# Nanobody variants against a Roseobacteraceae acetolactate synthase

Target, acetolactate synthase from Roseobacteraceae (possibly a single domain): MLALTSPALAVDVPSGQPVELQEVLVDNLGTETWLRFRFIAPRIAREWGEIGFADAEPDMVHLCETLALPYIAEYGLKGEVIVISLADRATEFGVADPDATQFFEAYRPVDNTCIWEGL

Starting nanobody, numbered sequentially along the chain: EVQLVESGGGLVQPGGSLTLSCAASGFTVSTAYMAWYRQAPGKKRELVAYITPEGYTRDMDSVKGRFTISRDNAKNSVYLQMNSLRAEDTAVYYCAKIDMDDPSPDSDGYAYWGQGTLVTVSS

Here is the predicted structure of the unmutated complex.
């Protein structure tokens, strides 16, 4: 697993919720390479947040197309699948955090769009 | 130890209905993405539907409006209600626990699979 750490970047998304990039991971899975873009989105929190999965799903497609694809091109990354994840707080990849709310989806890049992969 | 046991498969006529069940042990179903997949003869295993820990569901276009995934936390079980069945729905159906944050480099490490239950849709 190769981790690419970026400065925190506030990004605009369709729901208007605050979203910040936590990290980018290059995850080599043998037959495929998955590029994981992990974001922090405090408003998805179960207890007090007002952004549910239905509202966050368009945000994740937007992040894939407007942030992940340009990032991949700029840094010359190679991968077949883009995973967009949102967490209500910073989390460590591979470590369970039962208090954290997480949403995620997987996409395949086609030209300058992200096509829903289906998990 | 994670275990998933599917049941409810069988022979059904086109237009019929079935309910598949998945009894889980070794973890709590409400903490994981749970899914149904299917594999028809000679085809790749494909996603049918999933349910998130928060209870949101998403299904593939091929089954939209006909199949419904659901979860019963008290029974630690996941279900697939299958309505308006068609011949092309004939497949072995698998319950899966999906862990997208698993650091394992092996693709088999993203999901735990049950043994499957056969659904045959035929006149």

All structures and outcomes here are computed predictions, and none rests on a binding measurement.

## CDR3 and CDR1

Trial 1 makes P105D in CDR3 of the starting design, the initial parent, where the proline has no stable contact with the target. The mutation is predicted to be tolerated. The aspartate finds no partner either, which probably explains the indifference, and the parent is kept.

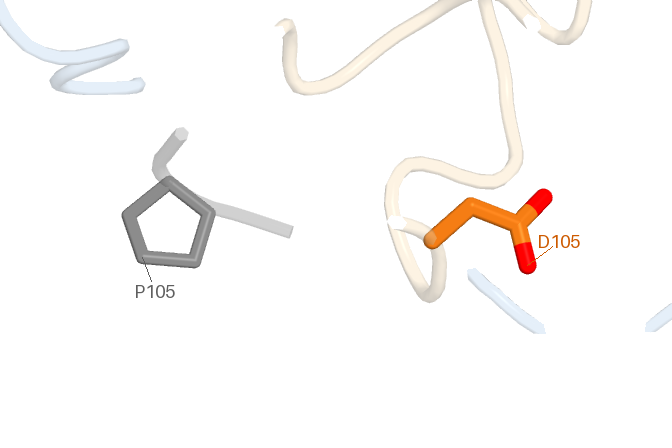
P105D, with the old side chain (gray) overlaid on the pose of the new one (orange); target residues, blue in other close-ups, are too distant to be drawn. Throughout, dashed lines are the polar contacts of just the one model drawn; the text follows the consensus of the predictions, so the two can differ.

Trial 2, Y33P, replaces a CDR1 tyrosine that hydrogen-bonds to the backbone of target F104 and rests against F104 and L119. The result is a predicted loss, and tyrosine stays. The variant cannot be placed reliably on the target. Proline removes the aromatic ring and restricts the backbone, and either could be responsible.

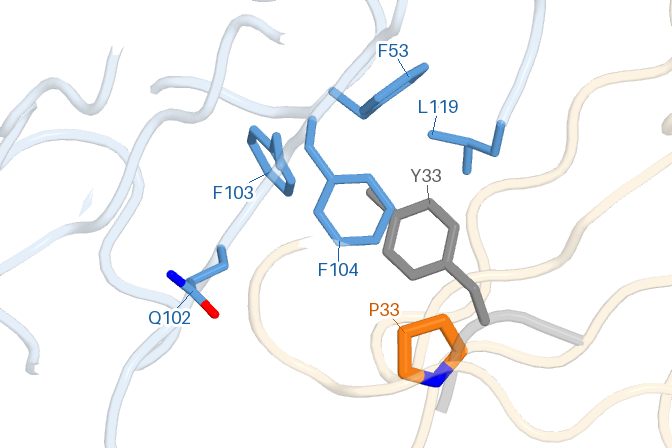
Y33P, with target F53, F103, F104 and L119.

In trial 3, S104A alters a CDR3 serine that makes no lasting target contact. Predicted binding is essentially unchanged, and the mutation is not retained. Alanine is equally unengaged, suggesting that the hydroxyl contributes little.

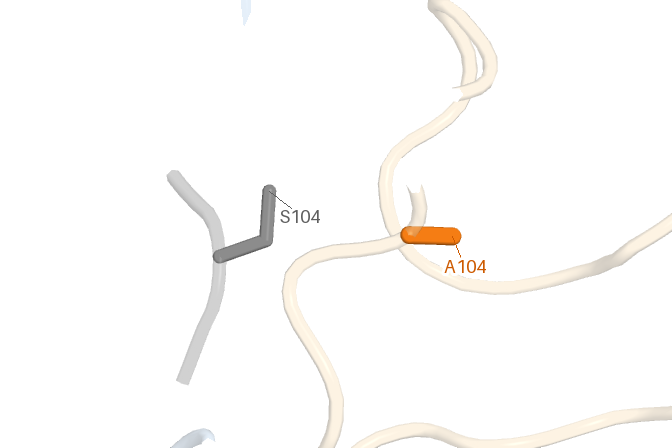
S104A, with the old binder overlaid on the new pose and no target residue near enough to draw.

Trial 4 introduces Y33L at the tyrosine that contacts target F104 and L119. This is predicted to be severely damaging and is discarded. No dependable model of the complex emerges. Hydrophobicity alone seems insufficient here, perhaps because branched leucine cannot reproduce a flat ring surface.

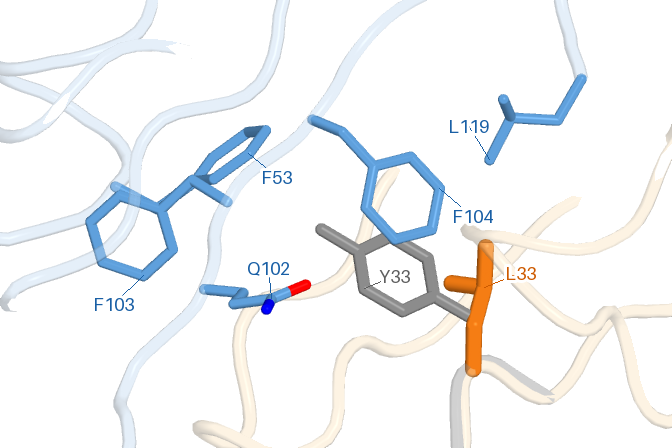
Y33L overlaid on the parent's pose, with target F53, F103, F104 and L119.

Trial 5, D101L, changes a CDR3 aspartate that forms a salt bridge with target R38, a hydrogen bond with Q102 and a backbone-to-backbone bond with G94, while touching F93. The mutation is predicted to be tolerated, though the parent stands. Leucine lies against target Q102 and F104 instead, and binder M100 loses contact with target V83. New nonpolar contact may offset the lost polar bonds.

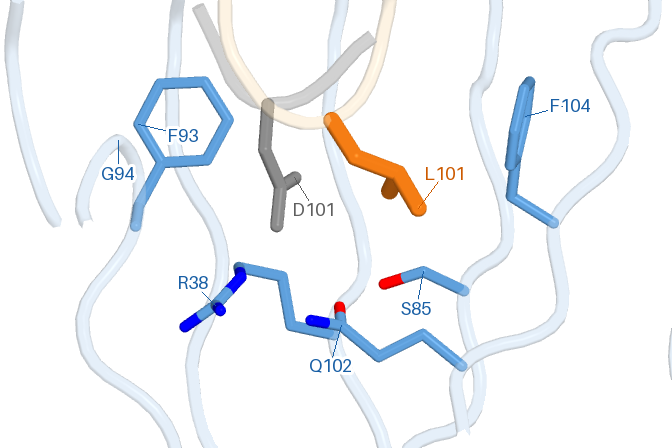
D101L, with target R38, F93, G94, Q102 and F104.

In trial 6, M100W enlarges a CDR3 residue that sits among target W34, V83, F104 and L119 and bonds through its backbone to R36. Neither gain nor loss is predicted, so methionine remains. Tryptophan only grazes target F104, and the contacts do not explain why this costs so little.

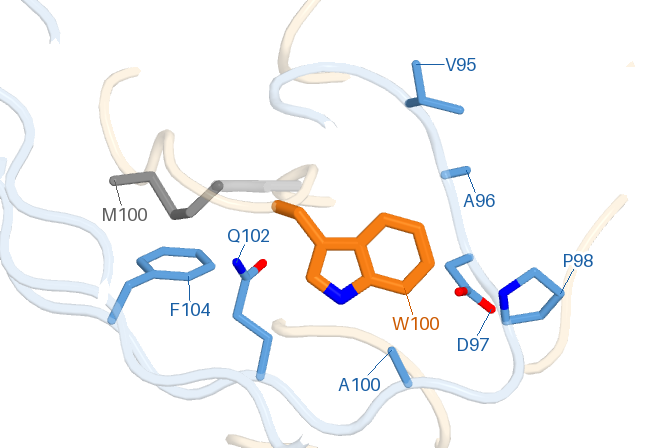
M100W, with the old binder overlaid on the new pose near target V95, P98, Q102 and F104.

## CDR2 and the other binding loops

Trial 7 makes Y56H in CDR2, where the tyrosine leans on target F53. The exchange is predicted to be neutral and is not adopted. Histidine touches target F53 and A54, while binder M100 loses its contact with target L119. A smaller aromatic ring apparently serves about as well.

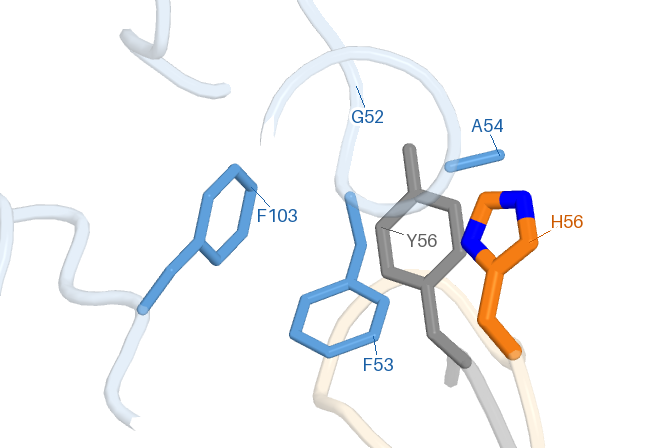
Y56H, with target G52, F53, A54 and F103.

Trial 8, R58Y, removes a CDR2 arginine that forms salt bridges with target E57 and E105 and lies against W116. It is predicted to weaken binding, and arginine is retained. The variant's placement is uncertain, but the likely cause is that neutral tyrosine cannot complement the acidic patch.

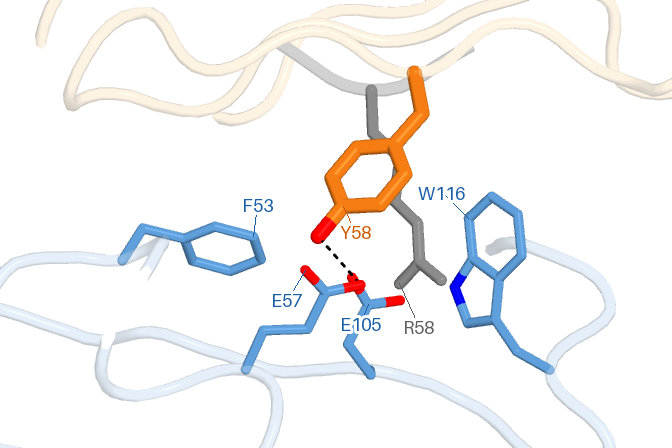
R58Y, with target F53, E57, E105 and W116.

In trial 9, D102W replaces a CDR3 aspartate with no consistent partner on the target. Predicted binding stays level, leaving the parent in place. Tryptophan reaches target F104 and L119, its backbone bonds to R36, and the nanobody shifts. Binder E54, D101 and S104 gain contacts with target F53, S85 and L29, respectively. Meanwhile, framework Y37 loses its bond to target L119, and framework L47 leaves target W116 and G118. These changes plausibly cancel.

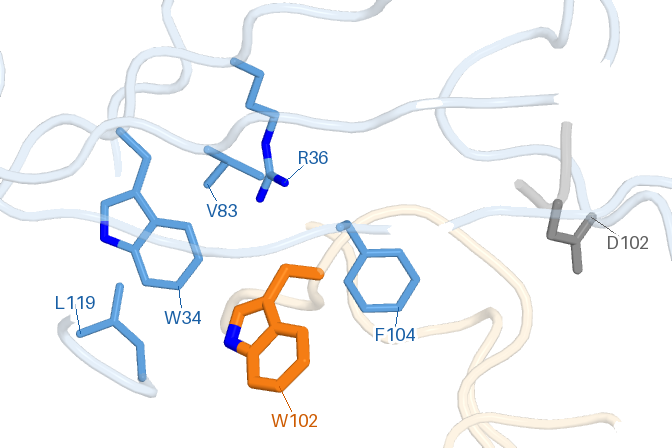
D102W, with the old binder overlaid on the new pose near target W34, R36, F104 and L119.

Trial 10 applies Y56L to the tyrosine beside target F53. A loss is predicted, and the mutation is dropped. Although the model gives no trustworthy contacts, the contrast with histidine suggests that target F53 favors a planar neighbor over an aliphatic one.

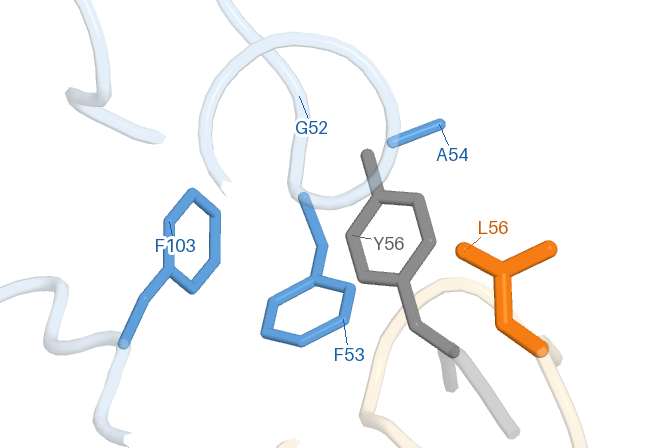
Y56L, with target G52, F53, A54 and F103.

Trial 11, Y33F, takes the hydroxyl from the CDR1 tyrosine that bonds to the target F104 backbone and touches F104 and L119. It is predicted to be tolerated but is not carried forward. Phenylalanine contacts target F53 instead, and binder P103 loses touch with target G94. Set beside proline and leucine, this implies that the ring matters more than the hydrogen bond.

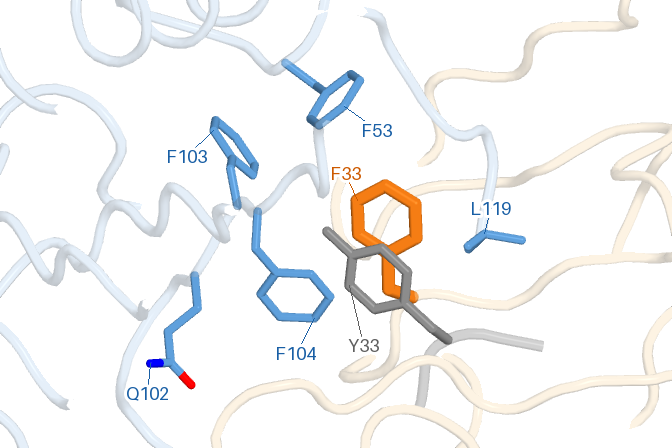
Y33F, with target F53, F103, F104 and L119.

## CDR3 and the target loop around G94

Trial 12 makes D102I at the CDR3 aspartate that lacks a stable target contact. The mutation is predicted to be advantageous, and this variant becomes the parent. Isoleucine settles against target G94, V95 and A96. Binder Y110 gains contact with target F93, while binder P103 gives up target G94. The benefit probably comes from covering this loop with a compact nonpolar side chain, without the rearrangement that accompanies tryptophan.

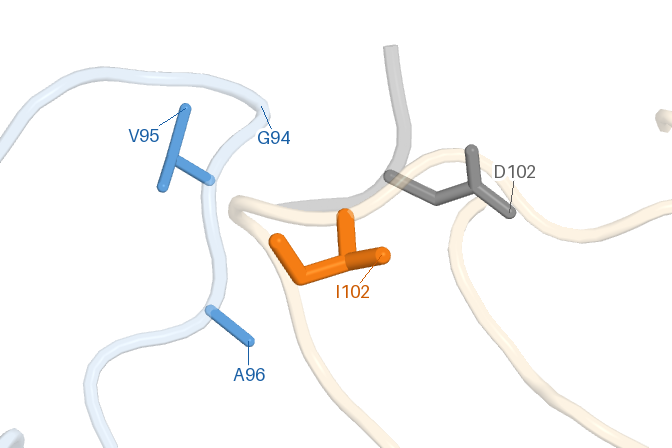
D102I, with target G94, V95 and A96.

In trial 13, D101N neutralizes the aspartate that pairs with target R38 and also contacts F93, G94 and Q102. No appreciable change is predicted, and aspartate stays. Asparagine hydrogen-bonds to target R38, keeps the backbone bond to G94 and touches F93 and Q102. Binder Y50 also comes to rest against target E105. As with leucine, the charge appears dispensable.

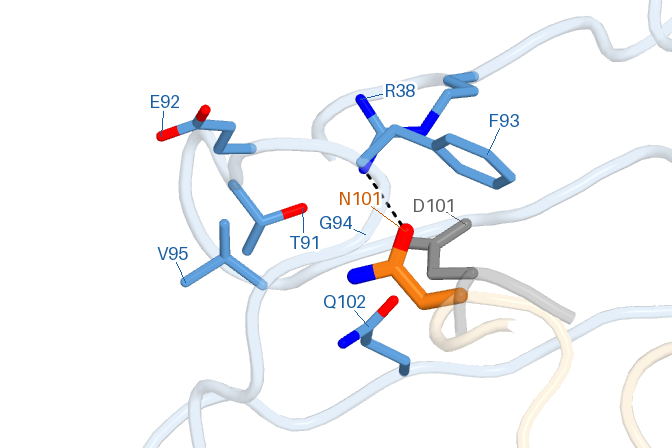
D101N, with target R38, F93, G94 and Q102.

## The CDR2 turn and the CDR3 flank

Trial 14, E54D, shortens a CDR2 glutamate that, in the current parent, touches target G52 and F53 and hydrogen-bonds to the F53 backbone. The predicted gain is large, and E54D+D102I becomes the parent. Aspartate preserves the hydrogen bond and lies against target F103. A shorter, less flexible side chain may hold that bond at lower cost, although the modest change in contacts does not fully explain the effect.

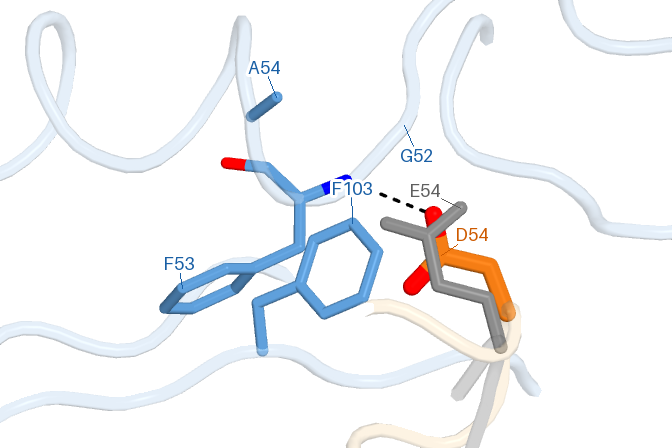
E54D, with target G52, F53, A54 and F103.

Trial 15, D54K, reverses the charge of this aspartate, which bonds to the target F53 backbone and touches F103. It is predicted to weaken binding greatly and is rejected. No reliable bound arrangement is found. The long lysine side chain cannot accept a hydrogen bond, and its charge may be unwelcome near target R43.

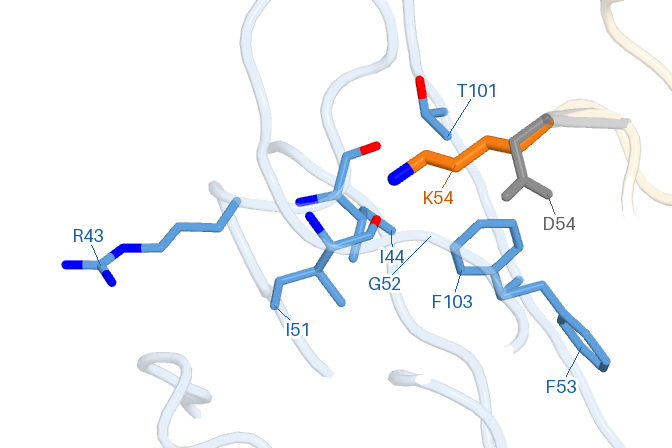
D54K overlaid on the parent's pose, with target R43, G52, F53 and F103.

In trial 16, S107R replaces a CDR3 serine that has no persistent contact with the target. It is predicted to strengthen binding and is carried forward. Arginine forms salt bridges with target E32 and E117 and lies along W34 and E117. Elsewhere, binder L47 gains contact with target L119, and binder D101 loses target F93. Reaching the glutamates seems to outweigh any repulsion from nearby target R108.

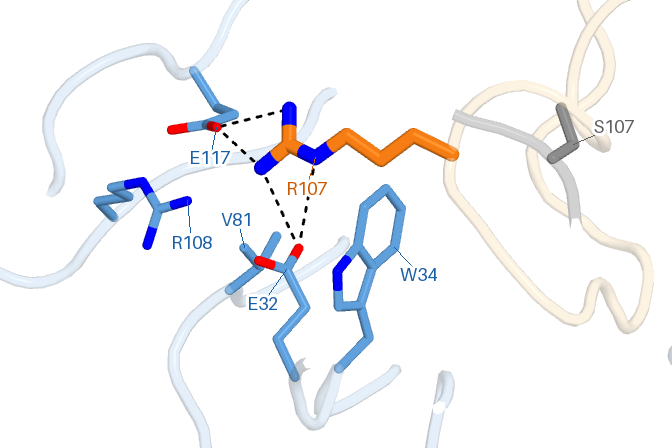
S107R, with target E32, W34, R108 and E117.

## The interface as a whole

The best design of the series is E54D+D102I+S107R, a large predicted gain over the start, with a confidently modelled interface.

Its sequence: EVQLVESGGGLVQPGGSLTLSCAASGFTVSTAYMAWYRQAPGKKRELVAYITPDGYTRDMDSVKGRFTISRDNAKNSVYLQMNSLRAEDTAVYYCAKIDMDIPSPDRDGYAYWGQGTLVTVSS

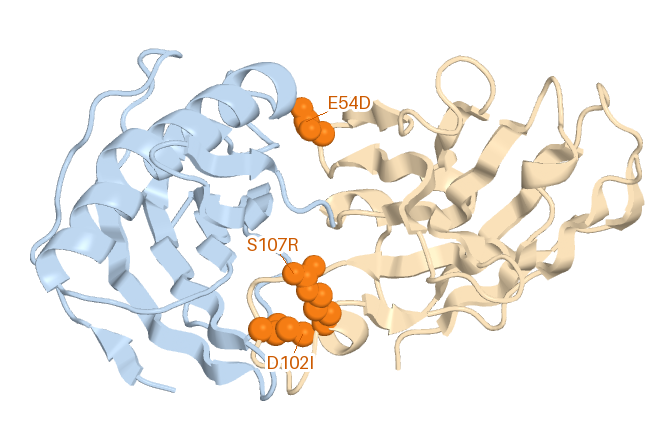
The final complex, with the target pale blue, the binder pale orange and side chains that differ from the start as orange spheres.

The predictions favor aromatic rings at binder position 33, against target F103, F104 and L119, and at position 56, against target F53 and A54. Tyrosine suits both, with phenylalanine tolerated at 33 and histidine at 56. They also favor a short acidic residue at 54 to bond with the target F53 backbone, and a compact hydrophobic residue at 102 beside target G94. Arginine is preferred at 58, facing target E57, and at 107, facing target E32 and E117.

Binder M100 and D101 are well connected in the model, yet both accept the replacements tried, as do the unengaged positions 104 and 105. Binder Y37, L47, Y50 and M60 cover target W116 and L119, and binder Y110 meets target L29, W34 and R36, but their preferences are untested. The predictions argue against proline or leucine at 33, leucine at 56, tyrosine at 58 and lysine at 54.